Biochemist: Which surface of the target, a NIPSNAP protein from Pseudomonadota, does this 94-residue minibinder cover?

Structural biologist: Mostly a helical patch, plus a little of the neighbouring strands. All the structures and binding changes here come from computation, not experiment.

Biochemist: The target sequence is: MVVEERIYTLHHGKVPEYLALYEQDGRDIQLRILGCNVGYYSVDIGPQNTVVHLWAYDSLAERERRRAALTQNPEWQAYILKIRPLILVQETRILRPAGFFADWVSTQLEQADVI

The starting binder is: SPMSILEFALELRLRRRAERGEEPDPEEAEQDARLERSIRRSQGVDPDDPAPYDPEAAARARAAGKAYENIDVLFEIEIDDEETEAMIAYAKSQ

Computed backbone of the complex, before any changes:
Amino acid sequence: MVVEERIYTLHHGKVPEYLALYEQDGRDIQLRILGCNVGYYSVDIGPQNTVVHLWAYDSLAERERRRAALTQNPEWQAYILKIRPLILVQETRILRPAGFFADWVSTQLEQADVI
Amino acid sequence: SPMSILEFALELRLRRRAERGEEPDPEEAEQDARLERSIRRSQGVDPDDPAPYDPEAAARARAAGKAYENIDVLFEIEIDDEETEAMIAYAKSQ
């Protein structure tokens, strides 16, 4: 069980435009293909013009499968090309939930897989 | 089988530079290499192998159904507005 943290540093004043494009063109695609969103934030206090989003997976192998499907999706590719001019830096980290938090993450993964 | 979005981006950069009669500067050459490494990784080839990019090998990997691309490299390269529009149109045509 892993959590992927993705951090976007946007150009000055571009967070509202980014979030609008994400909601309009990107969010439904990403949710459908990656499955388990465990956080999506903009930074209020601290480094400005920053978006942080987190995705849970059962394994690194499952992450690779889901990310492959996402990056091959034509609508996602078109979305990424639209938002790319807004992004100054993109960073990614793979996290392990702390032991006391693992049950919550597991519950989110189970709920995302229910149907 | 059609080119991936990263292959399209690389071919577009090379074609436009050739049409202008230009050679890549060191930064452009590094960006081309980043695209090539991402494409080679998706084909299951060692991305650090010094062998030059081979469009026919890329086509064979796509036909074999093994091609996987990480498009995060698009955040690490310079793409102008004309290239961006061409790439969006290409992606939507797929």

Each mutant is made from the best design so far and compared with it. What do E69L, F75Y and Q94W do together?

Structural biologist: Predicted affinity is lower. The binder's Glu69 originally hydrogen-bonds through its backbone to target Thr71, Phe75 rests against target Ile80, Arg84 and Ile87, and Gln94 grazes target Pro74. The mutant cannot be placed reliably, and no single substitution can be blamed.

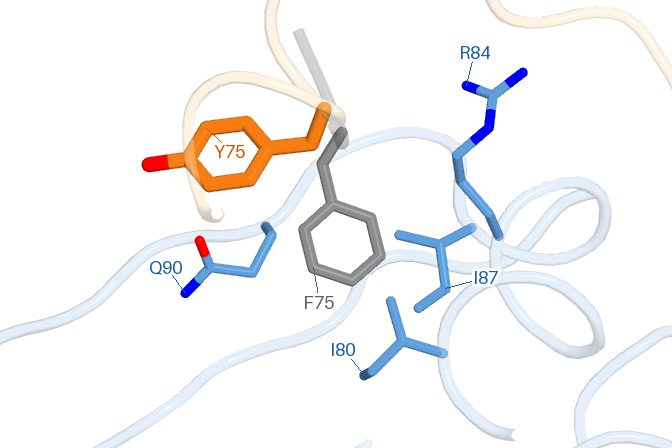
F75Y overlaid on the earlier pose near target Ile80, Arg84, Ile87 and Gln90, with the old side chain gray, the new one orange and target residues blue. These views use one predicted model apiece and draw its polar contacts as dashes; the discussion ignores those that don't recur across predictions.

Biochemist: And N70D, E78D and T84M?

Structural biologist: Predicted affinity is higher, and all three are carried forward. Binder Thr84 only brushed target Leu81, whereas the longer, nonpolar methionine lies against Leu81, Arg84 and Pro85. That may help, though it isn't tested alone. Binder Asp70 and Asp78 make only glancing contacts, and Ile79 loses its backbone hydrogen bond and packing with target Arg84.

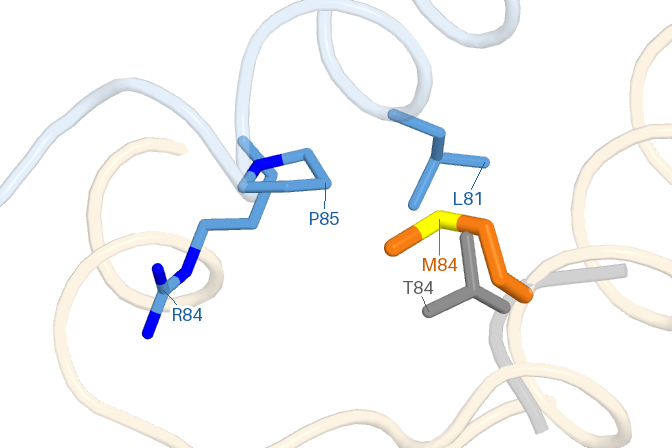
T84M beside target Leu81, Arg84 and Pro85.

Biochemist: What about I71F?

Structural biologist: Predicted affinity is much lower. Binder Ile71 nestles against target Thr71, Gln77 and Ile80. The mutant's pose is uncertain, but a rigid aromatic ring may be too bulky there.

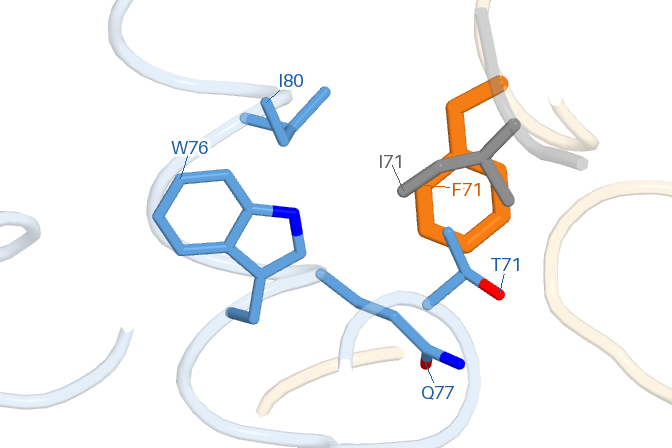
I71F among target Thr71, Trp76, Gln77 and Ile80.

Biochemist: How do A67H, D70N and A91I fare?

Structural biologist: They give far lower predicted affinity, with no dependable pose. The three original residues only skim the target, at Gln72, at Thr71 and around Gln77 respectively, so their contacts don't explain the drop.

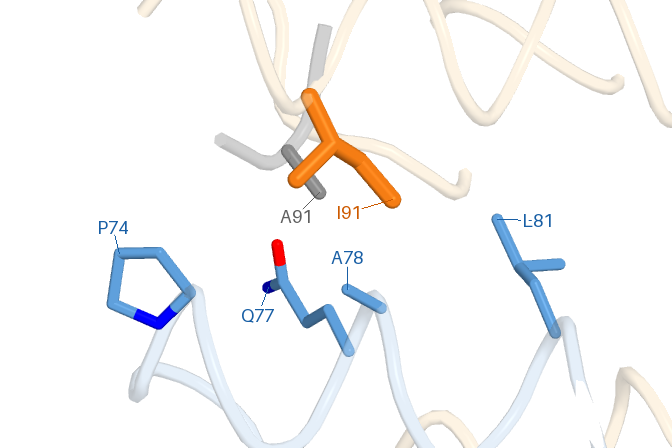
A91I near target Pro74, Gln77, Ala78 and Leu81.

Biochemist: What happens with F75D?

Structural biologist: Predicted affinity falls sharply. The binder's ring covers target Ile80, Arg84, Ile87 and Gln90. Where the mutant sits is unclear, but a short, charged aspartate probably cannot replace that nonpolar packing, even with an arginine nearby.

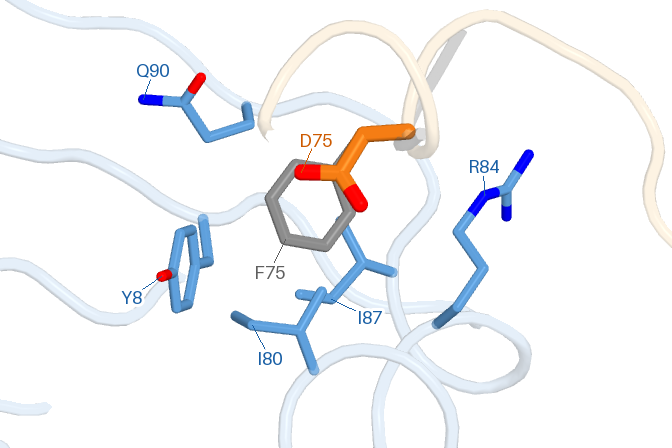
F75D superposed on the earlier pose, with target Tyr8, Ile80, Arg84, Ile87 and Gln90.

Biochemist: Take I71S, E76D and K92H.

Structural biologist: Predicted affinity is far lower, and the placement is doubtful. Serine lacks the nonpolar bulk of binder Ile71, a plausible cause. However, binder Lys92, which touches target Ala78 near the like-charged Lys82, changes too, as does Glu76, which has no stable contact.

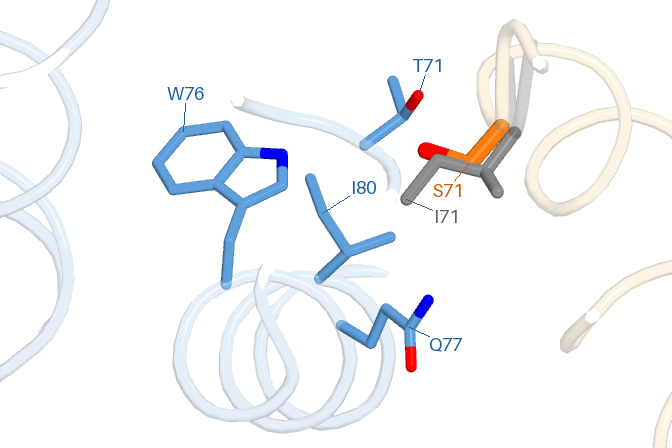
I71S with target Thr71, Trp76, Gln77 and Ile80.

Biochemist: And D72A alone?

Structural biologist: Predicted affinity is lower. Binder Asp72 forms salt bridges with target Arg6 and Arg67. No trustworthy pose emerges, but alanine has no charge to offer them, which likely accounts for the loss.

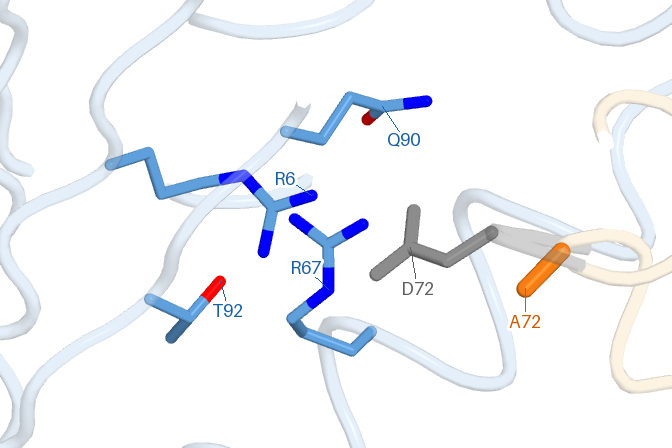
D72A near target Arg6, Arg67, Gln90 and Thr92.

Biochemist: What of E69Q, I77Y and K92W?

Structural biologist: Much lower predicted affinity, without a clear pose. Binder Glu69 and Ile77 make backbone hydrogen bonds to target Thr71 and Arg84, and Lys92 meets target Ala78. Side chains can disturb backbone bonds by reshaping a loop, but that is conjecture here.

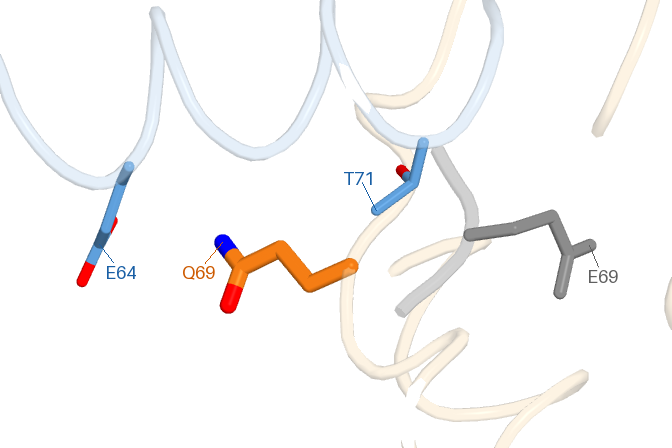
E69Q beside target Glu64 and Thr71.

Biochemist: Suppose we have M84Y, A91D and Q94I.

Structural biologist: Predicted affinity drops a long way, and the pose is unresolved. Tyrosine may fit target Leu81, Arg84 and Pro85 less well than flexible methionine. Alternatively, aspartate may be unwelcome near target Pro74 and Ala78, or binder Gln94's contact with Pro74 may be missed.

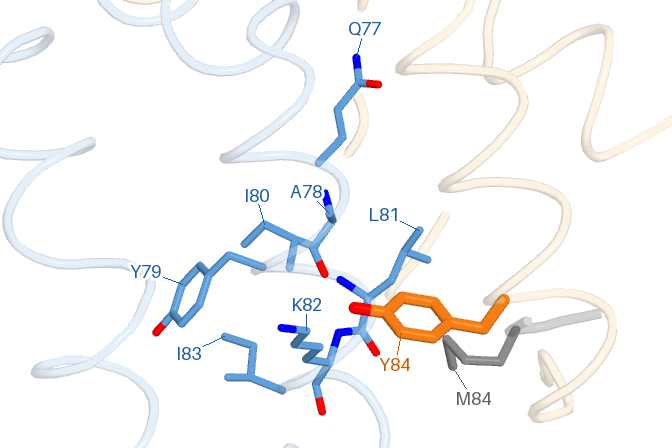
M84Y laid over the earlier pose, with target residues Gln77 through Ile83.

Biochemist: Does E76Y change anything?

Structural biologist: Predicted affinity is much lower, with no convincing pose. Binder Glu76 has no lasting target contact, so the contacts leave this unexplained.

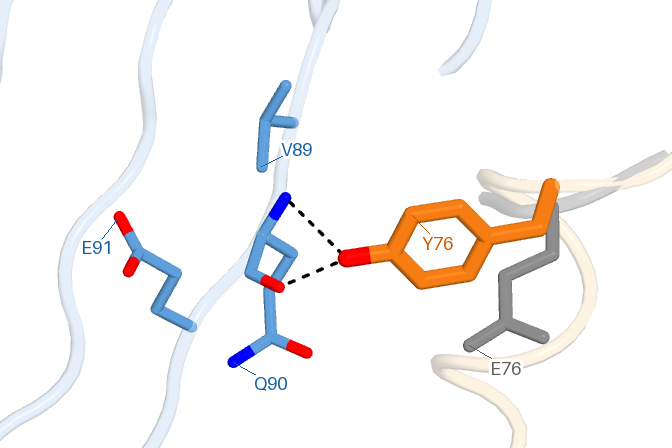
E76Y near target Val89, Gln90 and Glu91.

Biochemist: How about E69Q, M87Y and A91T?

Structural biologist: Predicted affinity is far lower. Binder Met87 leans on target Leu81, where tyrosine might be awkward. But the mutant's position is uncertain, and the substitutions facing target Thr71 and Gln77 could also contribute.

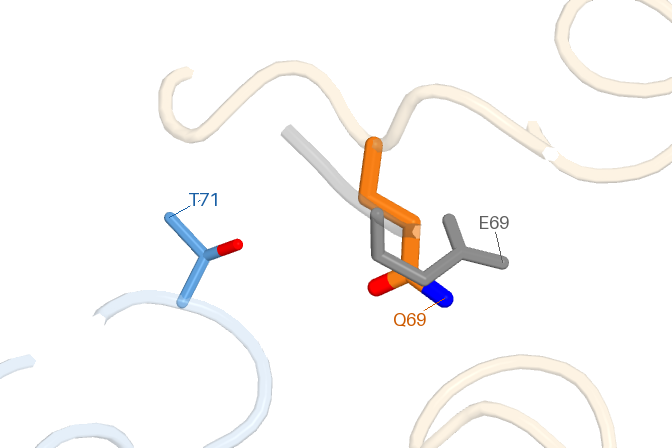
E69Q next to target Thr71.

Biochemist: And Y68F, I71V and F75M?

Structural biologist: These lower the predicted affinity and leave the pose in doubt. Binder Tyr68, against target Ala68, loses its hydroxyl, while both residues contacting target Ile80 shrink. Perhaps shape matters as well as hydrophobicity, though the effects can't be separated.

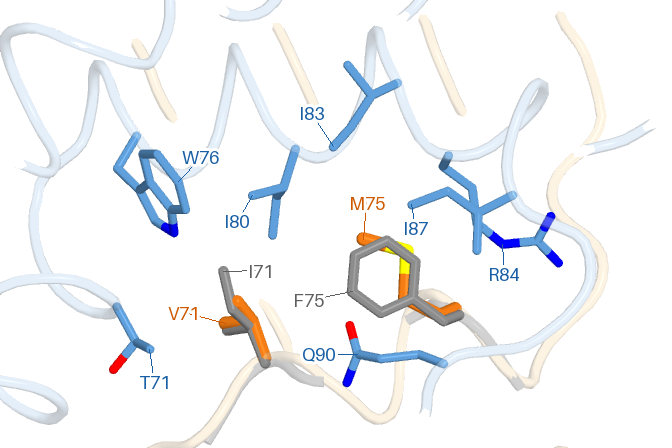
F75M and I71V with target Thr71, Trp76, Ile80, Ile83, Arg84, Ile87 and Gln90.

Biochemist: What comes of E69T, F75D and M84L?

Structural biologist: Predicted affinity is again much lower, with no reliable placement. F75D removes the ring from target Ile80 and Ile87 and is very costly alone, so we learn little about the other two.

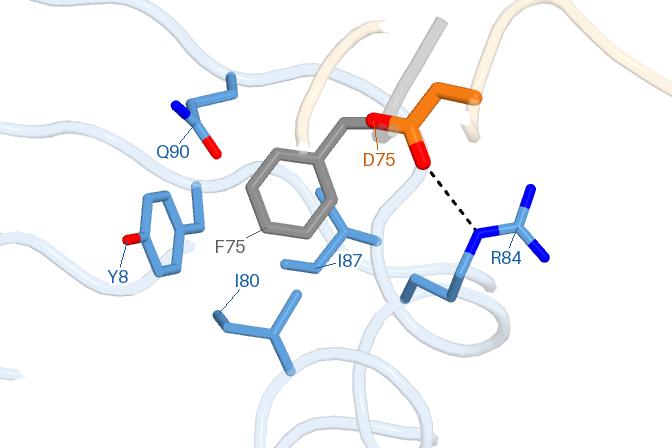
F75D among target Tyr8, Ile80, Arg84, Ile87 and Gln90.

Biochemist: What does L6V do?

Structural biologist: It gives higher predicted affinity and is kept. Neither side chain at this position in the binder's first helix holds a target contact, so the effect is presumably indirect. Elsewhere, binder Asp70 gains a salt bridge to target Arg67, Tyr68 meets target Gln72, and Ala91 settles against target Gln77. Binder Glu69 loses its backbone hydrogen bond.

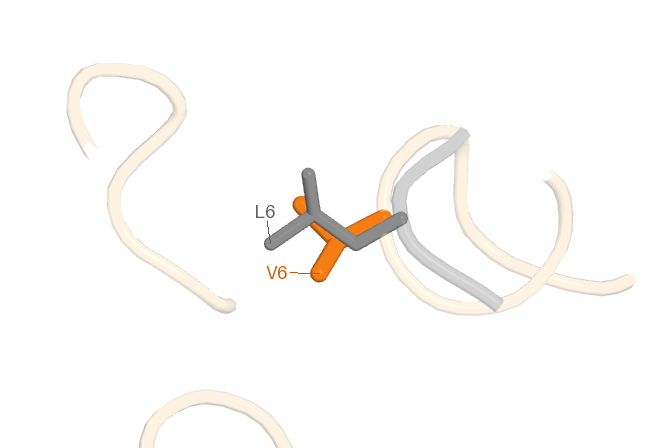
L6V, with no target residue close enough to draw.

Biochemist: And D72H, I77Y and I79V?

Structural biologist: Predicted affinity is far lower, and the pose is unclear. Histidine removes the negative charge facing target Arg6 and Arg67, consistent with D72A. The substitutions at binder Ile77, whose backbone bonds to target Arg84, and at the lightly engaged Ile79 may add to the loss.

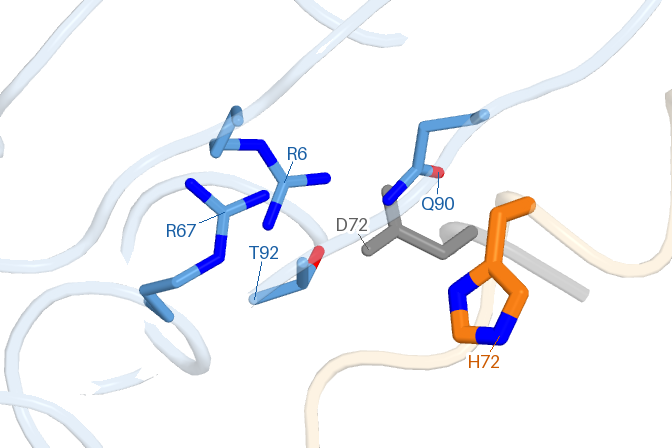
D72H near target Arg6, Arg67, Gln90 and Thr92.

Biochemist: What about A91V?

Structural biologist: Predicted affinity is essentially unchanged, so it isn't adopted. Alanine contacts target Gln77, and valine also reaches Pro74 and Ala78. Binder Lys92 and Gln94 lose their packing on those same residues, so the changes may cancel.

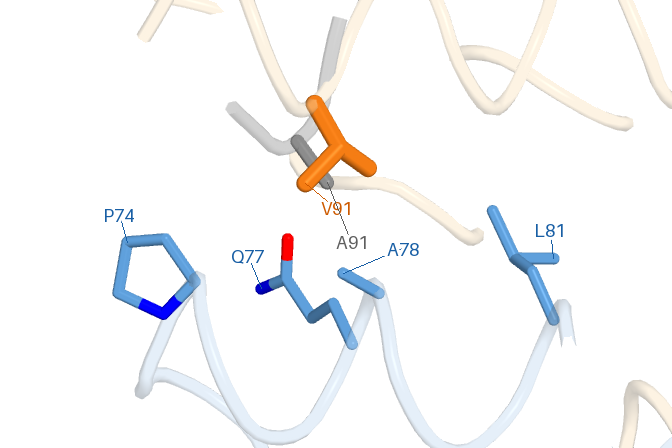
A91V beside target Pro74, Gln77, Ala78 and Leu81.

Biochemist: And A51S, E69A and A91V together?

Structural biologist: Predicted affinity is higher, and this becomes the best design so far. Binder Val91 adds target Ala78 to its Gln77 contact, while Lys92 loses Ala78 and Phe75 loses a backbone hydrogen bond to target Arg84. Since A91V alone is neutral, the other substitutions or the combination probably matter. The contacts don't show how: binder position 51 stays clear of the target, and position 69 grazes target Thr71 before and after.

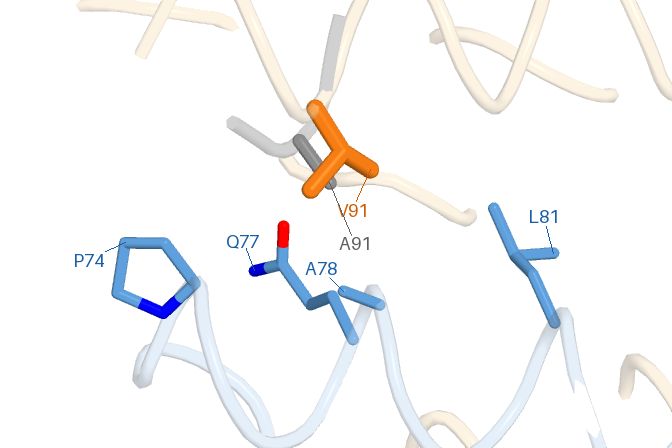
A91V with target Pro74, Gln77, Ala78 and Leu81.

Biochemist: What does I71S do on its own?

Structural biologist: Predicted affinity is much lower. Binder Ser71 keeps the backbone hydrogen bond to target Thr71 but loses isoleucine's packing against Thr71, Gln77 and Ile80. Together with I71F, this suggests the site needs a nonpolar side chain of a particular size.

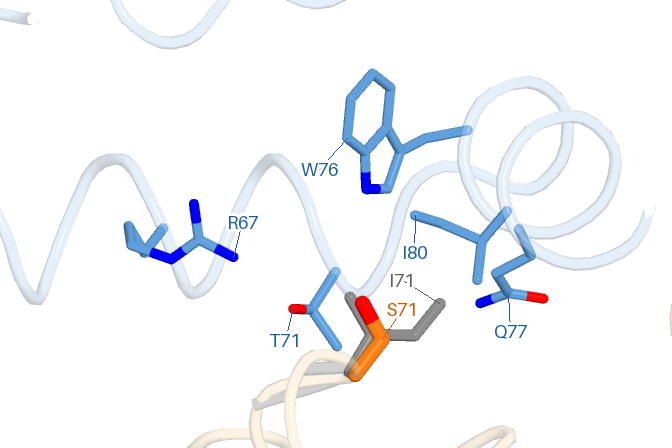
I71S near target Arg67, Thr71, Trp76, Gln77 and Ile80.

Biochemist: So which design is best overall?

Structural biologist: The one carrying L6V, A51S, E69A, N70D, E78D, T84M and A91V. Its predicted affinity is far higher than the starting binder's, and its interface is confidently modelled.

Its sequence is: SPMSIVEFALELRLRRRAERGEEPDPEEAEQDARLERSIRRSQGVDPDDPSPYDPEAAARARAAGKAYADIDVLFEIDIDDEEMEAMIAYVKSQ

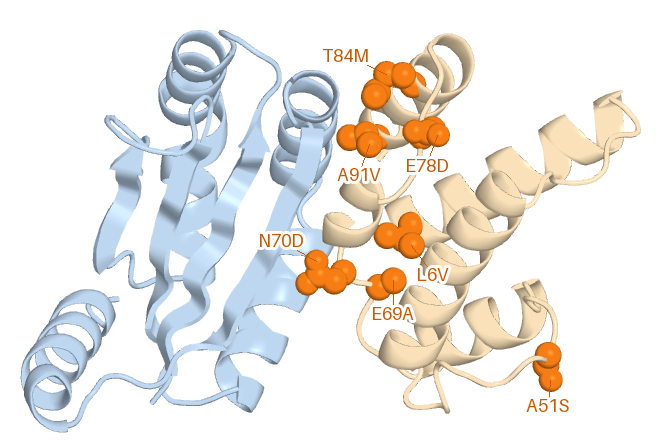
The final complex, with the target pale blue, the binder pale orange and side chains that differ from the start as orange spheres.

Biochemist: What does this target want from a binder?

Structural biologist: The predictions favor a nonpolar core around target Ile80, with isoleucine at binder position 71 and phenylalanine at 75. They favor negative charge beside it: Asp72 pairs with target Arg6 and Arg67, and Asp70, never tested alone, also reaches Arg67.

The best design also covers target Leu81 with Met84, Met87 and Ile88, and holds target Arg84 through the backbones of Leu74 and Ile77. Alanine or valine suits binder position 91.

On the binder, the predictions argue against serine or phenylalanine at 71, aspartate at 75, removing the charge at 72, and tyrosine at 76. That last result, like L6V, shows that residues without a steady target contact can still shift predicted affinity.